Student: The target is a RusA family crossover junction endodeoxyribonuclease: MTARIEFSVRLVAGKQRHRLDRRHARMYTPDETLRAERAIAAACREAMAEAGIQPLPFGPHEPVILTVDAYRPLPESRPKSVRSEPDTYKPDADNEAKLVMDALNGLVWADDAQVVDLHVVKHPRVRGQAERMDISIAPGWSGRKDETEEM

The starting minibinder is: SLEEYVEANLEILAEHSSNPRAGENFLEAVLDLYERQGLSDREKAFIQEAGKRYAELYEERRRRQ

Predicted complex (target, then binder):
Amino acid sequence: MTARIEFSVRLVAGKQRHRLDRRHARMYTPDETLRAERAIAAACREAMAEAGIQPLPFGPHEPVILTVDAYRPLPESRPKSVRSEPDTYKPDADNEAKLVMDALNGLVWADDAQVVDLHVVKHPRVRGQAERMDISIAPGWSGRKDETEEM
Amino acid sequence: SLEEYVEANLEILAEHSSNPRAGENFLEAVLDLYERQGLSDREKAFIQEAGKRYAELYEERRRRQ
């Protein structure tokens, strides 16, 4: 009976590392990364509100399964005979996961370490496909195998 | 109460989160969720001040590491 949170955002983005501002000798997160995190967080809050889930549904050390599915359109520059291709372009899958995890810290869980099972798929780019990330959050860990398993 | 709920969760975040934006994410969610229920000026001021306290606690914890 544990809560499952599912939502989509109309973007595909990846976490960029904090950058040194050489003119000011300090670290900062690029504005576009923050904007993407806020969009992800906003979509998650809407889904939680619709499901009646209050902020921080997972307490400290509660295990979480996170799934991220990214979809993008085929670039228009491809020949018309090409309908799809593998997405072997930036952002990297791990950076996409990190962006989502950072956006959900404090909203869904206390710390990224609670994500014990992470699935990220960069789906093929398909001509005319809407750009989006589909995000699914569920309680659990790999140790919850079926108890009917033979000894 | 709202105040007790917010303070308890900010303490959890200050203790357990390594993300400097976690407190802000939480408080944005609280504002979004409860604003439709009608927050008093006192409640809004409390949340704003709680956000400042969390930022200070997080920076203090990070300096110790």

Where do they meet?

Tutor: The binder's first two helices and connecting loop cover the target's loops around Pro55, Pro60 and Asn105 to Asp111, plus helical Arg45. Every structure and binding effect here is a computational prediction, not a measurement.

Student: The first design changes leucine 13 to valine, phenylalanine 26 to histidine and glutamate 28 to tyrosine. Leu13 touches target Leu56, Gly106 and Ala110, Phe26 touches Pro55 and Leu56, and Glu28 grazes Arg45. Should it bind worse than the start?

Tutor: Yes, worse in prediction. Val13 reaches only target Leu56, while His26 keeps its packing and adds a hydrogen bond to Gly106's backbone. Reduced hydrophobic cover may be the cost.

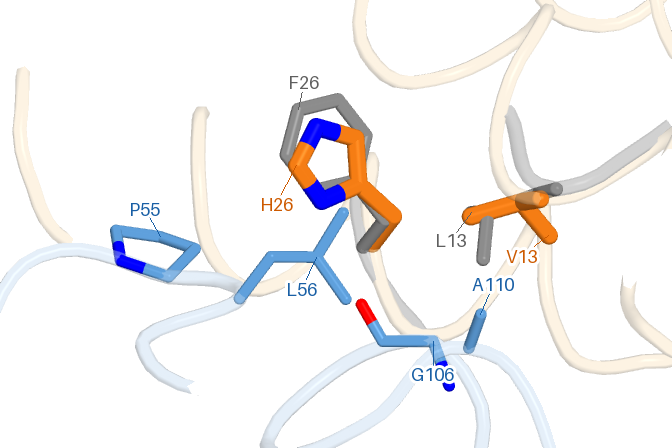
Phenylalanine 26 to histidine and leucine 13 to valine, old side chains gray and new orange, with target Pro55, Leu56, Gly106 and Ala110 blue. In every panel, a dashed line is a polar contact in that particular model; the text follows the consensus of the predictions, so the two can differ.

Student: Next come alanine 14 to valine, histidine 16 to asparagine and serine 18 to lysine. Ala14 makes no contact, His16 rests on target Pro60, and Ser18 hydrogen-bonds to Asp111. Does affinity rise or fall?

Tutor: Neither, as modelled. Asn16 still meets target Pro60, and Lys18 keeps only the backbone bond to Asp111, so the serine hydroxyl seems dispensable.

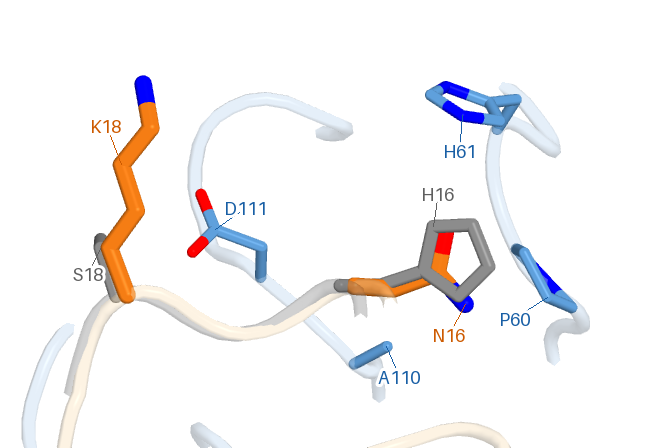
Histidine 16 to asparagine and serine 18 to lysine, near target Pro60 and Asp111.

Student: Do arginine 21 to phenylalanine, alanine 29 to glutamine and valine 30 to leucine make it stickier? Arg21 brushes target Leu34 and Glu37, Ala29 sits against Arg45 and Pro55, and Val30 grazes Pro55.

Tutor: No, far less sticky in prediction. Gln29 hydrogen-bonds to target Arg45, but Phe21 touches nothing, and binder Asn19 and Ala22 leave target Asn105. Added bulk may push the helix away.

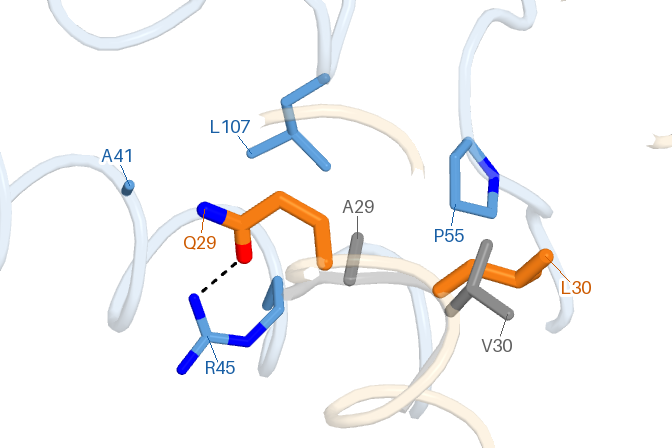
Alanine 29 to glutamine and valine 30 to leucine, near target Arg45 and Pro55.

Student: Take tyrosine 5 to histidine, histidine 16 to lysine and leucine 33 to threonine. The originals meet target Pro55's backbone, Pro60 and Gln54, respectively. Stronger or weaker?

Tutor: Predicted weaker. His5 loses the backbone hydrogen bond, Lys16 and Thr33 only skim the target, and binder Ser18 releases target Asp111. Any of these could matter.

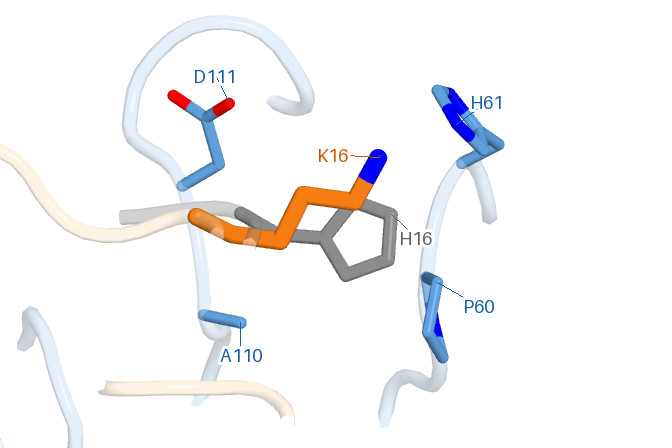
Histidine 16 to lysine, near target Pro60, His61 and Asp111.

Student: What about asparagine 19 to alanine, phenylalanine 26 to leucine and tyrosine 34 to glutamine? Asn19 touches target Asn105, Phe26 covers Pro55 and Leu56, and Tyr34 hydrogen-bonds to Gln54. Should binding suffer?

Tutor: No, it is predicted about the same. Ala19 keeps target Asn105, Leu26 keeps Leu56, and Gln34 loses contact. A new salt bridge from binder Glu24 to target Arg38 may compensate.

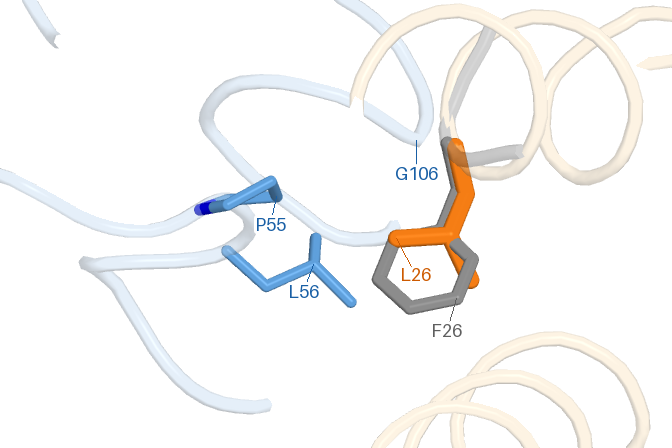
Phenylalanine 26 to leucine, near target Pro55 and Leu56.

Student: Now isoleucine 12 to alanine, glutamate 28 to tyrosine and alanine 29 to histidine. Ile12 contacts target Pro60, Glu28 grazes Arg45, and Ala29 meets Arg45 and Pro55. Is affinity gained or lost?

Tutor: Lost, by prediction. Ala12 hardly reaches target Pro60. His29 bonds to Arg45, but the contacts with Asn105 go, as with Gln29, suggesting that position 29 has little room.

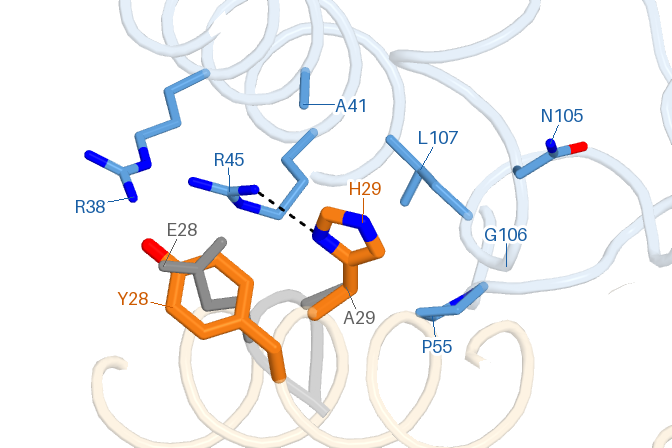
Alanine 29 to histidine and glutamate 28 to tyrosine, near target Arg45 and Leu107.

Student: Is it stickier with serine 18 to lysine, leucine 33 to isoleucine and glutamate 35 to glycine? Ser18 bonds to target Asp111, Leu33 touches Gln54, and Glu35 touches nothing.

Tutor: Yes, predicted far stickier, so this becomes the current lead. Ile33 settles against target Met48, Ala49 and Pro55, and binder Arg36 reaches Ala49. Lys18 and Gly35 make no steady contact. Isoleucine's branched shape plausibly suits this hydrophobic patch, though the edits aren't separated.

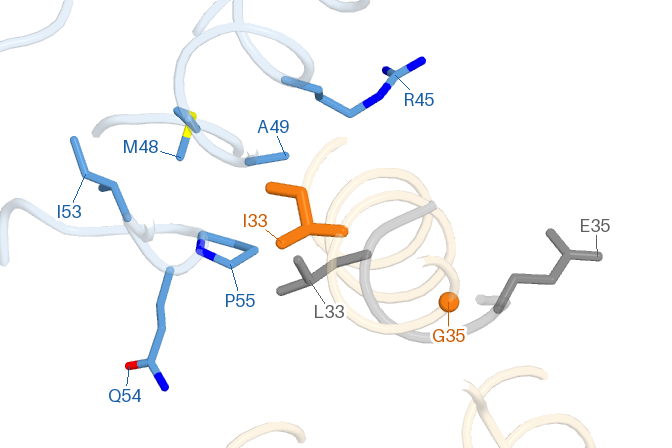
Leucine 33 to isoleucine and glutamate 35 to glycine, near target Met48, Ala49 and Pro55.

Student: That lead gets leucine 13 to valine, asparagine 25 to serine and alanine 29 to glutamine. Leu13 and Ala29 pack as before, and Asn25 bonds to target Asn105's backbone and touches Gly106. Stronger or weaker?

Tutor: Far weaker in prediction, with no reliable pose from which to read contacts. Val13 and Gln29 both appeared in earlier setbacks, so Ser25 needn't be responsible.

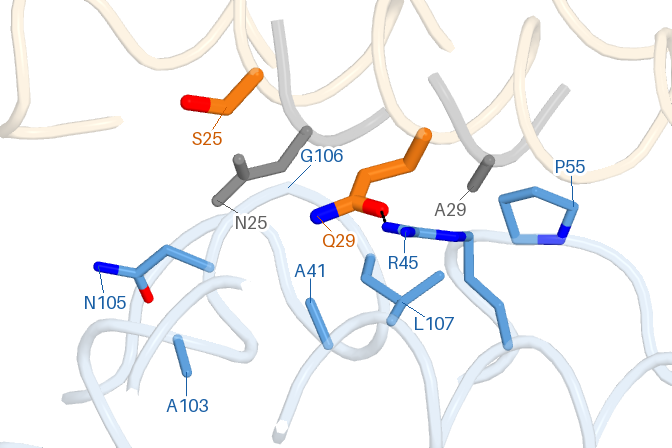
Alanine 29 to glutamine and asparagine 25 to serine, near target Arg45 and Asn105.

Student: Arginine 42 to glutamate, glutamine 48 to arginine and leucine 57 to alanine alter the binder's third helix, where none touches the target. Should it bind worse?

Tutor: No, it is predicted to bind better, and becomes the current lead, keeping all three. The new residues also make no contact, but binder Glu24 pairs with target Arg38, and binder Asn25 bonds to target Asp102's backbone. How these distant edits help is unexplained.

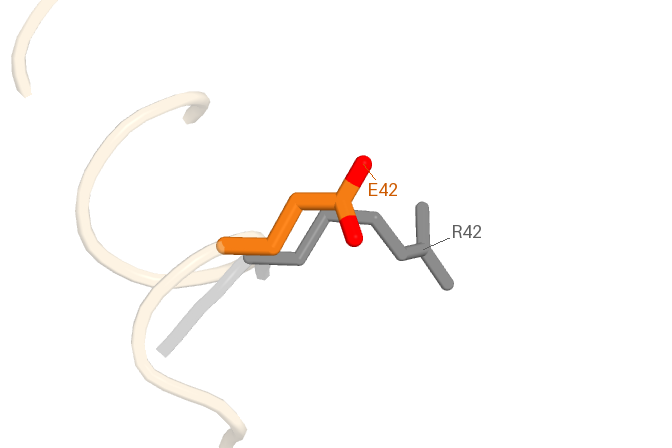
Arginine 42 to glutamate, with no target residue close enough to draw.

Student: Consider arginine 21 to tryptophan, valine 30 to phenylalanine and arginine 36 to tyrosine. Arg21 now touches target Leu34 and pairs with Glu37, Val30 meets Pro55, and Arg36 pairs with Glu46. Does affinity rise or fall?

Tutor: Predicted affinity falls sharply, and the pose is uncertain. Aromatic rings cannot replace two salt bridges, and Phe30 may crowd the interface.

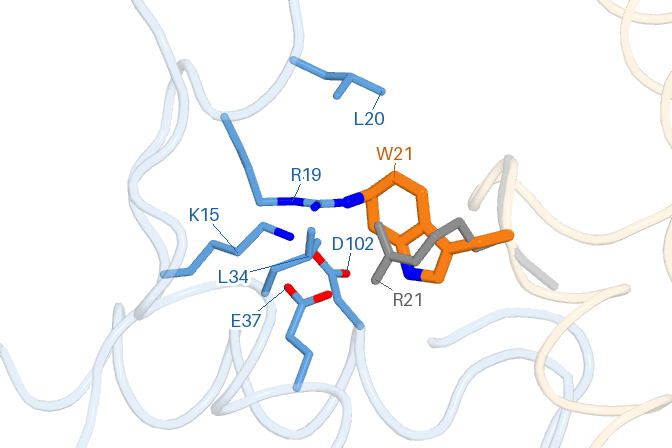
Arginine 21 to tryptophan, near target Leu34 and Glu37.

Student: Do histidine 16 to asparagine, leucine 27 to valine and glutamate 28 to aspartate make it stickier? His16 meets target Pro60, Leu27 nothing, and Glu28 just brushes Arg45.

Tutor: No, about equally sticky in the model. Asn16 again holds target Pro60, and the other two stay peripheral, which probably explains the tolerance.

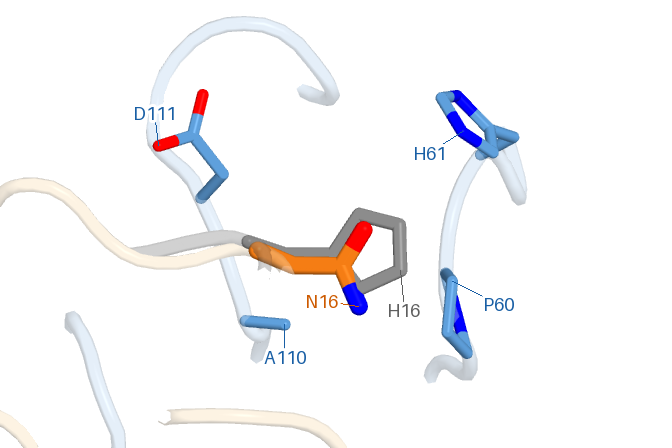
Histidine 16 to asparagine, near target Pro60 and His61.

Student: Histidine 16 to asparagine now joins arginine 21 to lysine and valine 30 to alanine. The originals meet target Pro60, Leu34 with Glu37, and Pro55, respectively. Stronger or weaker?

Tutor: Much weaker, as computed. Lys21 and Ala30 scarcely reach those partners, and binder Glu24 loses target Arg38. Since Asn16 was tolerated twice, the other two shortened side chains are likelier causes.

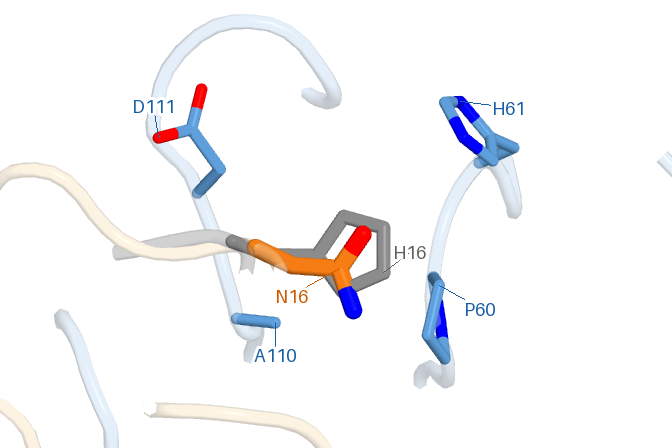
Histidine 16 to asparagine, beside target Pro60 and Asp111.

Student: Next are asparagine 19 to leucine, alanine 22 to valine and glutamate 28 to phenylalanine. Asn19 bonds to target Asp102's backbone and, like Ala22, touches Asn105, while Glu28 grazes Arg45. Should it bind worse?

Tutor: Yes, far worse in prediction. Val22 and Phe28 add packing, but Leu19 loses contact and binder Ser17 releases target Asn105. Ala19 was tolerated earlier, so bulk seems a likelier problem than lost polarity.

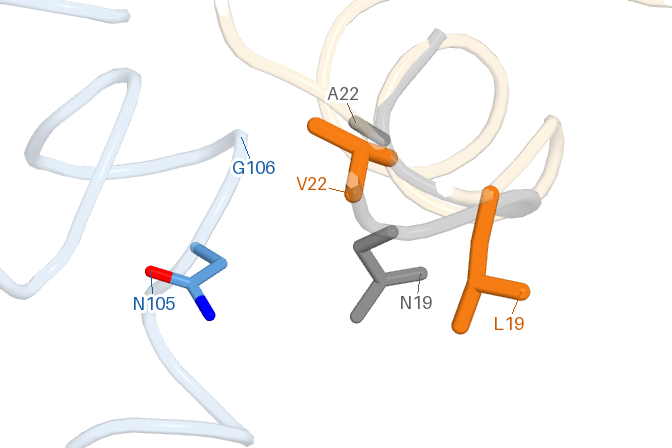
Asparagine 19 to leucine and alanine 22 to valine, near target Asn105 and Gly106, with the old binder laid onto the new pose.

Student: Take tyrosine 5 to threonine, histidine 16 to leucine and serine 17 to asparagine. Tyr5 bonds to target Pro55's backbone, His16 meets Pro60, and Ser17 bonds to Asn105 and Ala110's backbone. Is affinity gained or lost?

Tutor: The model predicts a loss. Leu16 keeps target Pro60, but Thr5 makes no contact and Asn17 retains only Ala110. The missing hydrogen bonds probably contribute.

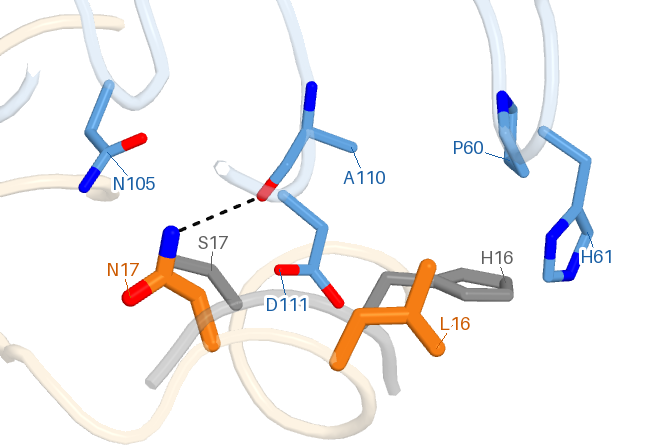
Histidine 16 to leucine and serine 17 to asparagine, near target Pro60, Asn105 and Ala110.

Student: Is it stickier with histidine 16 to aspartate, isoleucine 33 to methionine and glycine 35 to glutamate? His16 meets target Pro60, Ile33 meets Arg45, Met48 and Pro55, and Gly35 meets nothing.

Tutor: No, predicted far less sticky. Met33 trades target Arg45 and Met48 for Gln54, which Leu33 also touched. Asp16 slips from Pro60 and may repel Asp111. Restoring Glu35 could also matter.

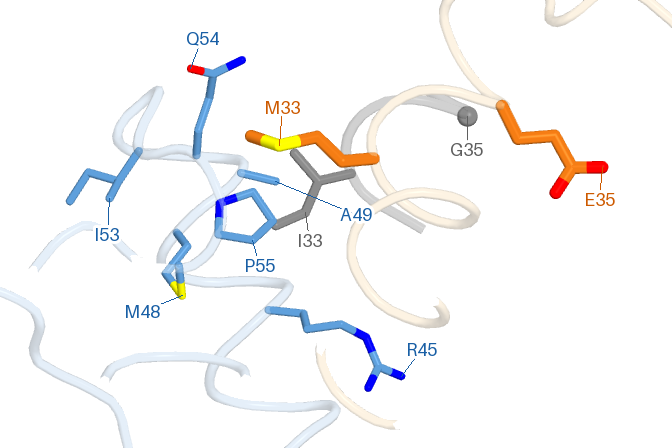
Isoleucine 33 to methionine and glycine 35 to glutamate, near target Met48, Gln54 and Pro55.

Student: Now glutamate 28 to glutamine, alanine 29 to histidine and isoleucine 33 to tyrosine. Glu28 grazes target Arg45, Ala29 and Ile33 touch both it and Pro55, and Ile33 also meets Met48. Stronger or weaker?

Tutor: Far weaker in prediction. Tyr33 spreads over target Ala49 and Ile53 to Pro55 but misses Met48. His29 bonds to Arg45, yet binder Ala22 again leaves target Asn105. The rings probably wedge the helix outward.

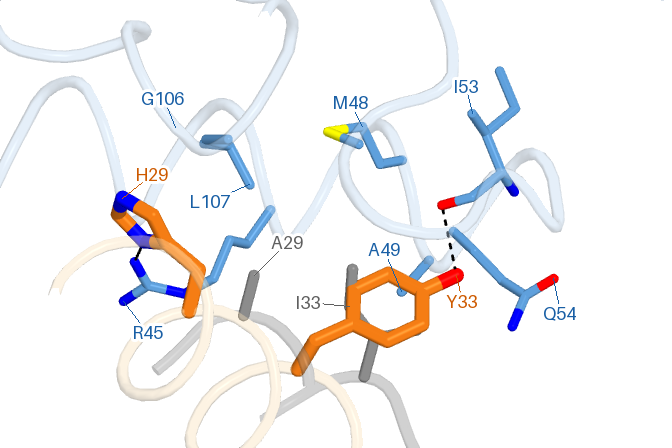
Isoleucine 33 to tyrosine and alanine 29 to histidine, near target Arg45, Met48 and Ile53.

Student: What of histidine 16 to asparagine, serine 17 to threonine and arginine 21 to lysine? The originals meet target Pro60, Asn105 with Ala110, and Leu34 with Glu37, respectively. Should it bind worse?

Tutor: Yes, predicted worse. Thr17 switches to target Asp111, Lys21 keeps Glu37 but loses Leu34, and binder Glu24 releases target Arg38. Even conservative edits seem to unsettle this loop.

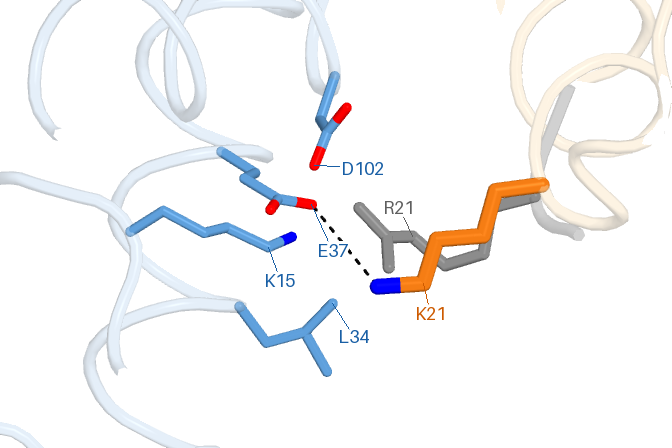
Arginine 21 to lysine, near target Leu34 and Glu37.

Student: Which design is best overall?

Tutor: The current lead, carrying Lys18, Ile33, Gly35, Glu42, Arg48 and Ala57. It has a confidently modelled interface and is predicted to bind far better than the start: SLEEYVEANLEILAEHSKNPRAGENFLEAVLDIYGRQGLSDEEKAFIREAGKRYAEAYEERRRRQ

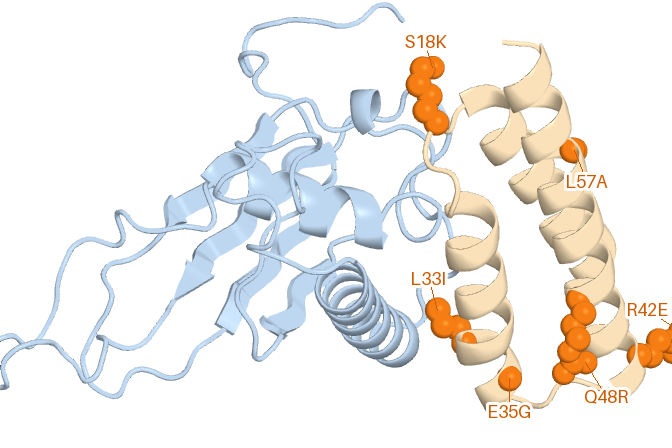
The final complex, target pale blue and binder pale orange, with changed side chains as orange spheres.

Student: What does this target want?

Tutor: With the caution that edits came in groups, the predictions favor hydrophobic cover of target Met48, Pro55 and Leu56, from binder Ile33, Val30, Phe26 and Leu13. Binder Ile12 and histidine or asparagine at 16 suit target Pro60.

They also favor hydrogen bonds from binder Tyr5 to target Pro55's backbone, and from binder Ser17 and Asn25 to the target's Asp102 to Ala110 stretch. Binder Arg21, Glu24, Asp32 and Arg36 supply opposite charges for target Glu37, Arg38, Arg45 and Glu46.

Keep binder positions 22 and 29 small, and avoid bulk at 19, charge at 16, and replacing Arg21, Val30 or Ile33. An extra hydrogen bond seems a poor trade for close fit elsewhere.